Client: The target is the tRNA-binding domain-containing protein from Chloropicon primus.

Target sequence: MSGGEAKHTIDAEGLPYAPEKLERKKDVSWKDFSGVDLRAGRILRVEDFPQMRKPSYKLEVDFGPVVGKLWTSAQVTNYSKEELLGRMVVGTINLGKKKLPTGFISEFLVMGALNPDGTVKLLQLPGDTLEGSCVM

Starting antibody Fv, with each chain numbered sequentially: VH: QVQLVETGGGLVQPGGSLRLSCEASEINIGSYDMTWVRQAPGKGLEWVSLINIFGAPKLSDSLKGRFTVSRDNSKNTMNLEMNSLRAGDTAVYYCARRQVFESYYWDVWGQGTTVTVSS VL: AIQLTQSPSSLSASVGDRVTITCQATHDIYDELNWYQQKPGKAPKLLIYDAINLQTGVPSRFSGSGFGTTFTFTISSLQPEDIATYFCHQDDSKSKIFGPGTKVEIK

Structure prediction before any mutation:
């Protein structure tokens, strides 16, 4: 049975993430940082996205009544759909939209970190966080 | 405005060495993959190398061992060290910013610096 | 290894004409294809990324389509400033190649 299938990794070339070797970026201004709109959002739907070369899900996320519900594609197939549904995540909502030839429109970036094994670890908020709360 | 400026090109004899530099303004080059591309006179574009957002270098297979790429985030520069130069290395060398968020495309290019390898 | 071909290798058209350039890949590259314009003596300029997406500041007369192995680049109404060579470009984690180019001239 397929329960032991290898999980997708972000870096298909297998480059290790070694924290002691990661380059520090130069400082940015508060103006630049504060221009990035980070919001708390609840995953409402998780759909397969087989058209993508890199294993991906389509995610619909509720960012509250002002921003609304947004869609993205994300390389988080290392999670089961059950693990993702209802999860409170962090999204960057003001990077603009990206349209795919399949007609899918990616409206935000869901935030995560690379684990040392190359898998994505989603930034997650407590489940009682209100949808659309600003993240600072 | 985001700008990339290449320097270090010139005339060099076969077997010689050159160091090209790409200086960026209005962006932090550590947030992007940065690339080198060359174009021989009258020819198309050929990828040379990149350095990714984590600092790992990649070079085209034909240039491994002769060229190396590095980045200094504190100076906002990327460098290409070229050794054992040959006539076939004569080209305009461009640096370019490679976007890496969900997809790869090269949206900012420098104006290039010319390397001429001749006796 | 992935190879790209472009057709035609050159073309000549009148101002106002619709111009179409095709890029073919030897392997399925999904939507991982970009289009660049290079005017004589200038650096390349990104026009279209991921097959269909128009880069900011690029006129709407430029468009792209395709998925998989066949991609099309279109100038809906050719302008004098569009004289250039146009390159397709495939980029993924392993492959970074350019097509041979299509030279566009005005009659």
């Amino acid at each position: 049975m397929s329960g032991g299938e290898a999980k997708h990794t972000i870096d298909a070339e297998g480059l290790p993430y070694a924290p002691e070797k990661l380059e520090r970026k130069k400082d940015v201004s508060w103006k630049d940082f504060s221009g990035v709109d980070l919001r708390a959002g609840r995953i409402l739907r998780v759909e397969d996205f087989p058209q993508m070369r890199k294993p991906s899900y389509k995610l619909e996320v509720d960012f509250g009544p002002v921003v609304g519900k947004l869609w993205t594609s994300a390389q988080v197939t290392n999670y089961s759909k059950e693990e993702l549904l209802g999860r409170m995540v962090v999204g960057t909502i003001n990077l603009g939209k990206k349209k795919l030839p399949t007609g899918f429109i990616s409206e935000f970036l869901v935030m995560g970190a690379l684990n040392p094994d190359g898998t994505v670890k989603l930034l997650q908020l407590p489940g009682d966080t209100l949808e659309g709360s600003c993240v600072m | 405005q985001v700008q990339l400026v290449e320097t270090g090109g010139g005339l060099v004899q076969p077997g010689g060495s050159l160091r090209l530099s790409c200086e960026a303004s209005e962006i932090n080059i550590g947030s992007y993959d940065m690339t080198w591309v060359r174009q021989a006179p009258g020819k198309g574009l050929e990828w040379v190398s990149l350095i990714n957002i984590f600092g790992a270098p990649k070079l085209s297979d034909s240039l491994k061992g002769r060229f190396t790429v590095s980045r200094d985030n504190s100076k906002n520069t990327m460098n290409l060290e070229m050794n054992s130069l040959r006539a076939g290395d004569t080209a305009v060398y461009y640096c370019a910013r490679r976007q890496v968020f969900e997809s790869y495309y090269w949206d900012v290019w420098g104006q290039g610096t010319t390397v001429t390898v001749s006796s | 290894a992935i190879q790209l071909t472009q057709s035609p290798s050159s073309l000549s058209a009148s101002v106002g004409d619709r111009v179409t350039i095709t890029c073919q890949a030897t392997h399925d590259i999904y939507d991982e294809l970009n289009w660049y314009q290079q005017k004589p003596g200038k650096a390349p300029k990104l026009l279209i990324y991921d097959a269909i997406n128009l880069q900011t500041g690029v006129p709407s007369r430029f468009s792209g389509s395709g998925f998989g192995t066949t991609f099309t680049f279109t100038i809906s109404s050719l302008q004098p400033e569009d004289i250039a060579t146009y390159f397709c470009h495939q980029d993924d984690s392993k492959s970074k190649i350019f097509g041979p180019g299509t030279k566009v001239e005005i009659k």

Consultant: The structures and the effects of every edit are computed predictions, not measurements.

Client: What happens with VH N28Q plus VL Y30D and D31V?

Consultant: The candidate ranks about level with the start, which remains the current lead. VH Q28 adds hydrogen bonds to the target backbone at K26 and D27. VL D30 and V31 preserve contact with target M52, R53 and P101, and D30 also bonds to the R53 backbone. The extra bonds bring no net gain.

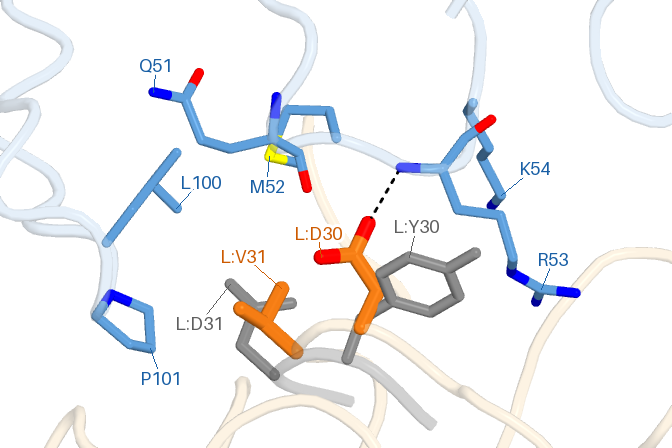
VL Y30D and D31V near target M52, R53 and P101, with old side chains gray, new ones orange and target residues blue. Only one of the repeated predictions is pictured each time, with dashes for its possible hydrogen bonds; the text follows the consensus of the predictions, so the two can differ.

Client: And VH N28E with VL N53E?

Consultant: It ranks worse. The original asparagines meet target K26 and the K99 backbone, respectively. Glutamate might seem suited to those lysines, but the candidate cannot be placed reliably, so contacts offer no explanation.

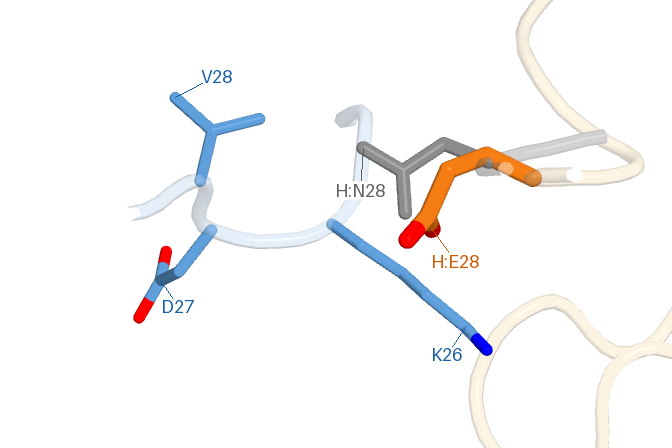
VH N28E near target K26, D27 and V28.

Client: What about VH A56K with VL D31Y?

Consultant: This ranks better and becomes the current lead. VH K56 reaches target G14, where alanine has no stable contact. VL Y31 extends aspartate's contact with target P101 to M52 and L100, although VL I52 and F67 lose some packing there. An aromatic ring plausibly suits this nonpolar patch, but either edit could drive the gain.

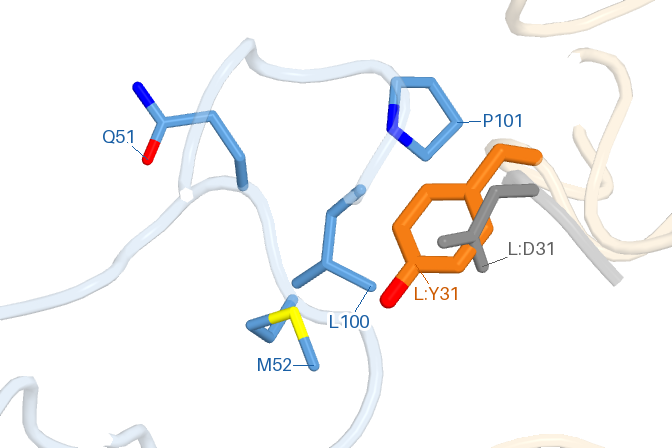
VL D31Y near target M52, L100 and P101.

Client: How about VH E102K with VL I29V and E32L?

Consultant: That combination ranks worse. VH K102 turns glancing contacts into hydrogen bonds with target T72, S73 and S106. However, VL L32 trades a salt bridge to target R53 for simple packing, and VL V29 loses a faint touch there. Losing the charge pair may outweigh the new bonds.

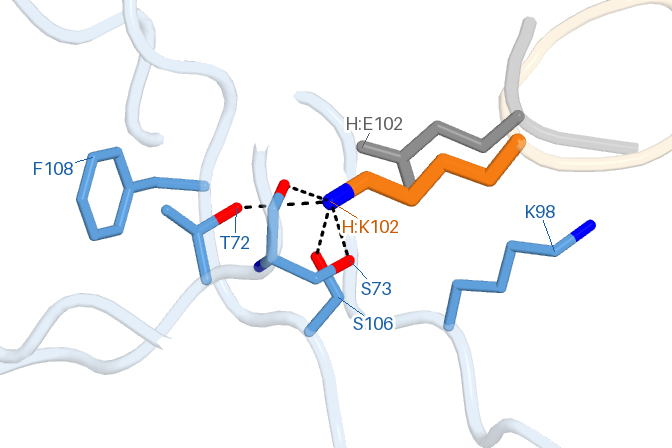
VH E102K near target T72, S73, K98 and S106.

Client: What do VH D33N and G55N with VL I52V do?

Consultant: They rank better, and all enter the current lead. VL V52 lies against target K99, L100 and P101, whereas isoleucine meets only P101, so the smaller branch may fit more comfortably. VH N33 and N55 make light new contacts, with target E13 and with K21 and E23, respectively. Unedited VH N52 also gains a bond to the E13 backbone. The credit cannot be divided.

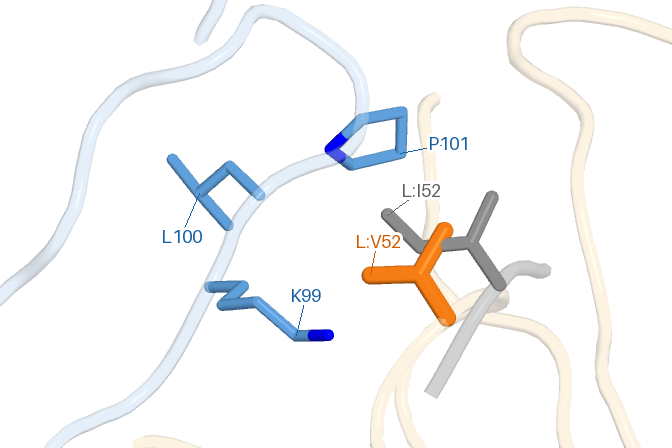
VL I52V near target K99, L100 and P101.

Client: And VH S31G with VL Y30G?

Consultant: The pair ranks worse. VH G31 gives up serine's hydrogen bond to target K25. VL Y30 covers target Q51, M52 and R53, while glycine only grazes R53. Either loss could matter.

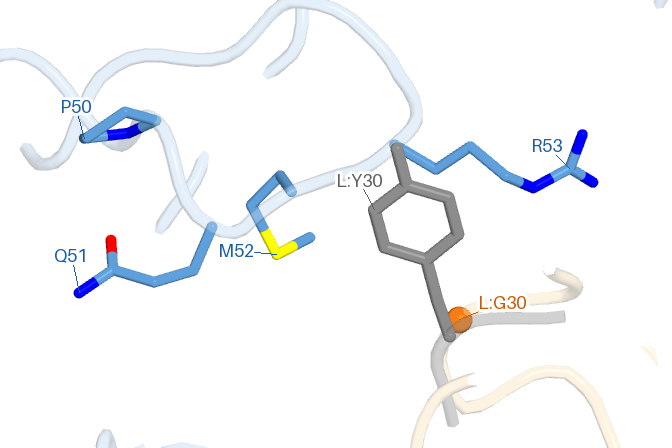
VL Y30G near target Q51, M52 and R53.

Client: What about VH F54H with VL Y30V?

Consultant: It ranks far worse. VH F54 rests against target L15, Y17 and L114, while the more polar histidine shifts to P16, Y17 and L22. VL V30 retains target R53 but loses Q51 and M52. Both patches may prefer the larger rings.

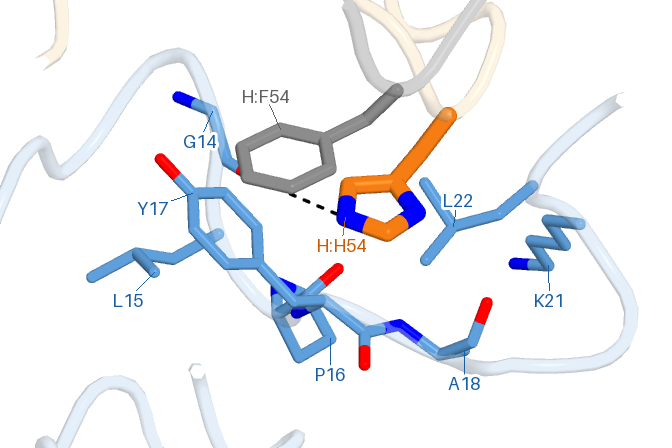
VH F54H near target L15, P16, Y17 and L22.

Client: How do VH S31G and L50V fare with VL Y30G?

Consultant: They rank worse than the current lead. VH V50 sits more snugly against target E13 than leucine does, but the glycines again forfeit the K25 bond and most contact with target Q51 through R53. VH K58 also loses its salt bridge to E13.

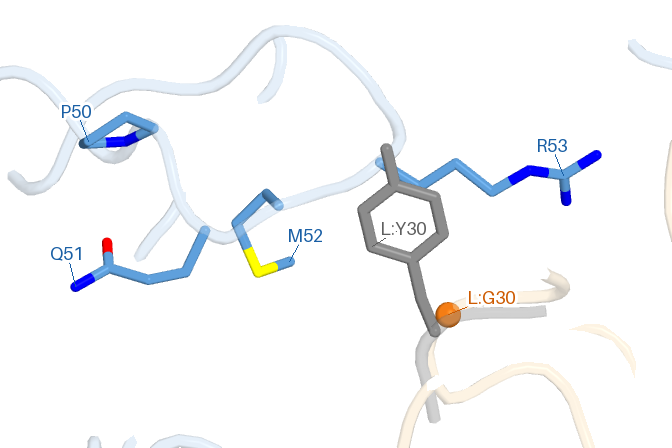
VL Y30G beside target P50 through R53.

Client: And VH N55G with K56V?

Consultant: This candidate ranks far worse. VH G55 loses the light contacts with target K21 and E23, and V56 meets target L15 instead of G14. In the other chain, VL V52 slips off target K99 and L100, suggesting a wider shift in fit.

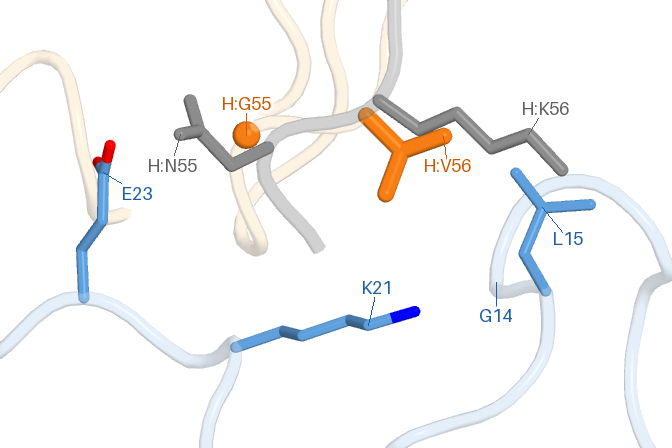
VH N55G and K56V near target G14, L15, K21 and E23.

Client: What follows from VH R98K with VL Y31R and K94S?

Consultant: A far worse ranking. VH K98 preserves the salt bridge to target E13, and VL S94 loses only a marginal contact there. VL R31 abandons target M52 and L100 and brings positive charge near target K98. That makes it the likeliest culprit, though it is not isolated.

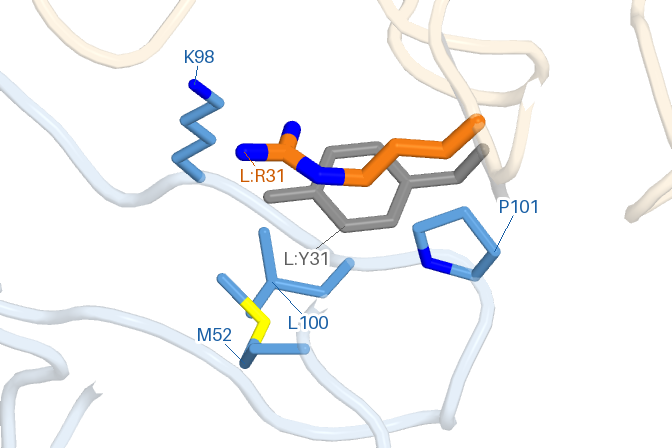
VL Y31R near target M52, K98, L100 and P101.

Client: What about VH S31G, L50V and Q99G?

Consultant: Together they rank better and are carried into the current lead. The contacts do not explain why. VH G31 loses the bond to target K25, V50 only brushes target E13, as leucine does, and VH position 99 has no lasting contact either way. VH N76 gains target K26, while VH K58 loses its E13 bridge. Since S31G and L50V rank worse alongside VL Y30G, retaining that tyrosine, adding Q99G, or both appear to matter.

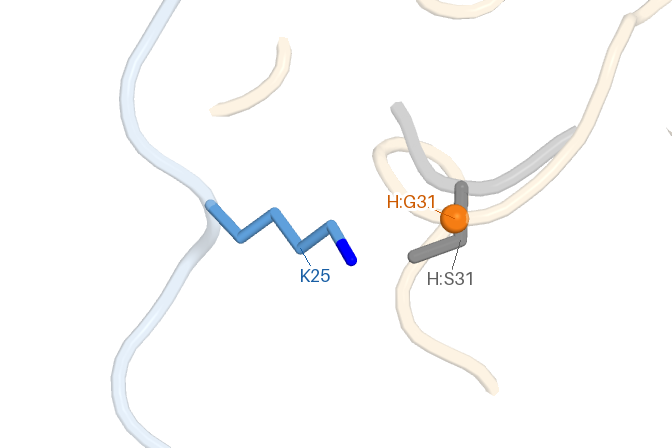
VH S31G near target K25.

Client: And VH F101V with VL D28W and S93Y?

Consultant: These rank far worse. VH F101 nestles against target I10, A12 and L114, whereas valine merely skims Q75. VL Y93 exchanges a hydrogen bond to target D11 for contact with A12 and R53, and VL position 28 stays out of steady contact. VH R98 also loses its E13 bridge. The vacated hydrophobic patch is a plausible cause.

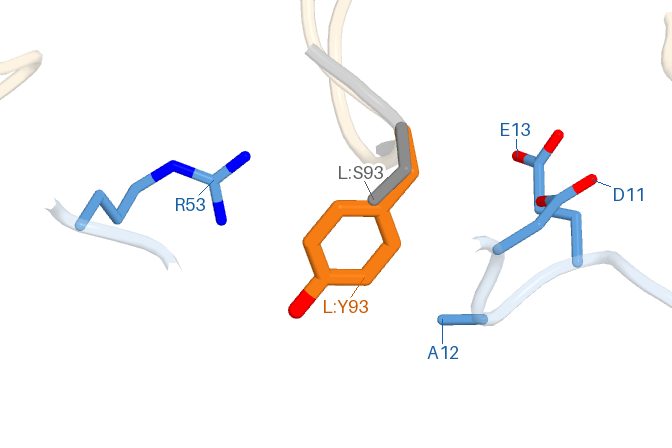
VL S93Y near target D11, A12 and R53.

Client: How about VH N28R, G31Y and I53V?

Consultant: The candidate ranks far worse. VH Y31 gains packing with target K25 and V28, but VH R28 swaps asparagine's hold on K25 and K26 for a bond to the target D27 backbone. VH V53 loses a faint touch on target L22, and VH F54 leaves L114. Arginine may be unwelcome beside those lysines.

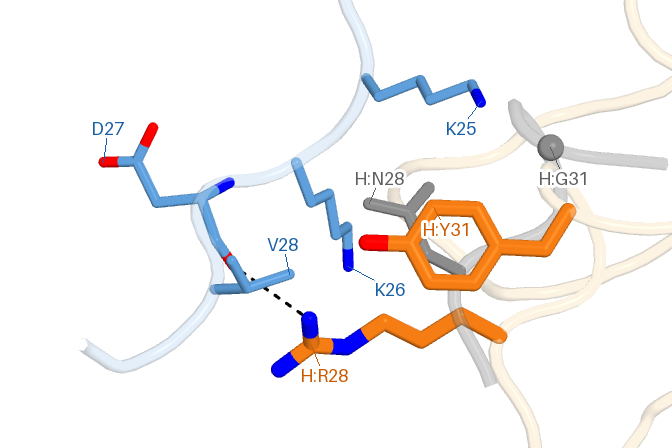
VH N28R and G31Y near target K25 through V28.

Client: What of VH N28Q and R98N with VL K96N?

Consultant: They rank far worse too. VH R98 and VL K96 each form a salt bridge with target E13, and the short, neutral asparagines lose contact. VH Q28 moves its backbone bond from target K26 to D27. Because N28Q also appears in a candidate that ranks level, the lost bridges are the likelier explanation.

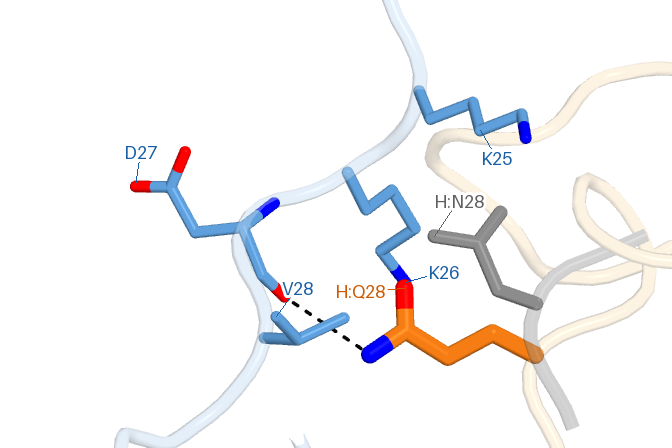
VH N28Q near target K25, K26 and D27.

Client: And VH N28E, N55Y and S103W?

Consultant: That set ranks worse. VH E28 keeps only a trace of asparagine's contact with target K26. VH Y55 and W103 lean against target E23 and K98, respectively, where the original residues form hydrogen bonds. These charged partners may prefer small polar groups to bulk.

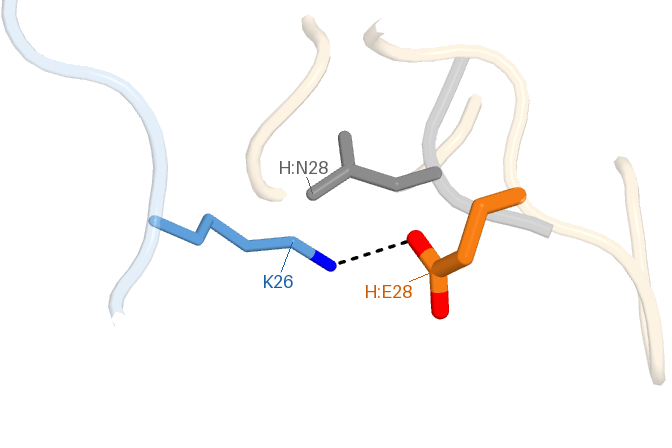
VH N28E near target K26, with the old binder overlaid on the new pose.

Client: Which design ranks best overall?

Consultant: The one carrying VH S31G, D33N, L50V, G55N, A56K and Q99G with VL D31Y and I52V. It ranks far better than the start, with moderate confidence in its predicted interface. Whether it really binds is unknown.

Final sequence: VH: QVQLVETGGGLVQPGGSLRLSCEASEINIGGYNMTWVRQAPGKGLEWVSVINIFNKPKLSDSLKGRFTVSRDNSKNTMNLEMNSLRAGDTAVYYCARRGVFESYYWDVWGQGTTVTVSS VL: AIQLTQSPSSLSASVGDRVTITCQATHDIYYELNWYQQKPGKAPKLLIYDAVNLQTGVPSRFSGSGFGTTFTFTISSLQPEDIATYFCHQDDSKSKIFGPGTKVEIK

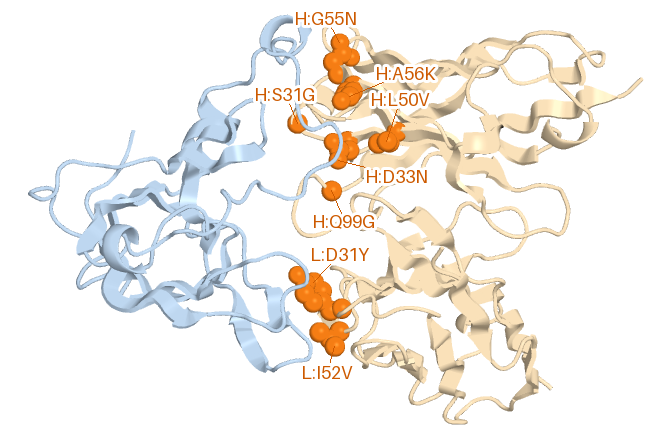
The whole final complex, with the target pale blue, the binder pale orange and side chains that differ from the start as orange spheres.

Client: So what does this target want from a binder?

Consultant: The edits come in groups, so individual preferences are inferences. The predictions favor aromatic rings at VH F54 and F101, facing the target's I10, L15, Y17 and L114, and at VL Y31, facing its M52, L100 and P101, with compact VL V52 nearby. VL Y30 suits target Q51 through R53, although aspartate is tolerated in one combination.

They also favor complementary charges: VH R98 and VL K96 for target E13, VL E32 and D92 for target R53, and VL D50 for target K98. Small polar residues supply hydrogen bonds, from VH N28, N55 and S103 to the target's K26 backbone, E23 and K98, respectively, and from VL S93 to target D11. VH K56 fits along target G14 and P16.

The predictions argue against shrinking the rings to valine or glycine, neutralizing the partners of target E13 or R53, charging VH position 28, placing arginine at VL position 31, and replacing small hydrogen-bonding residues with bulky ones.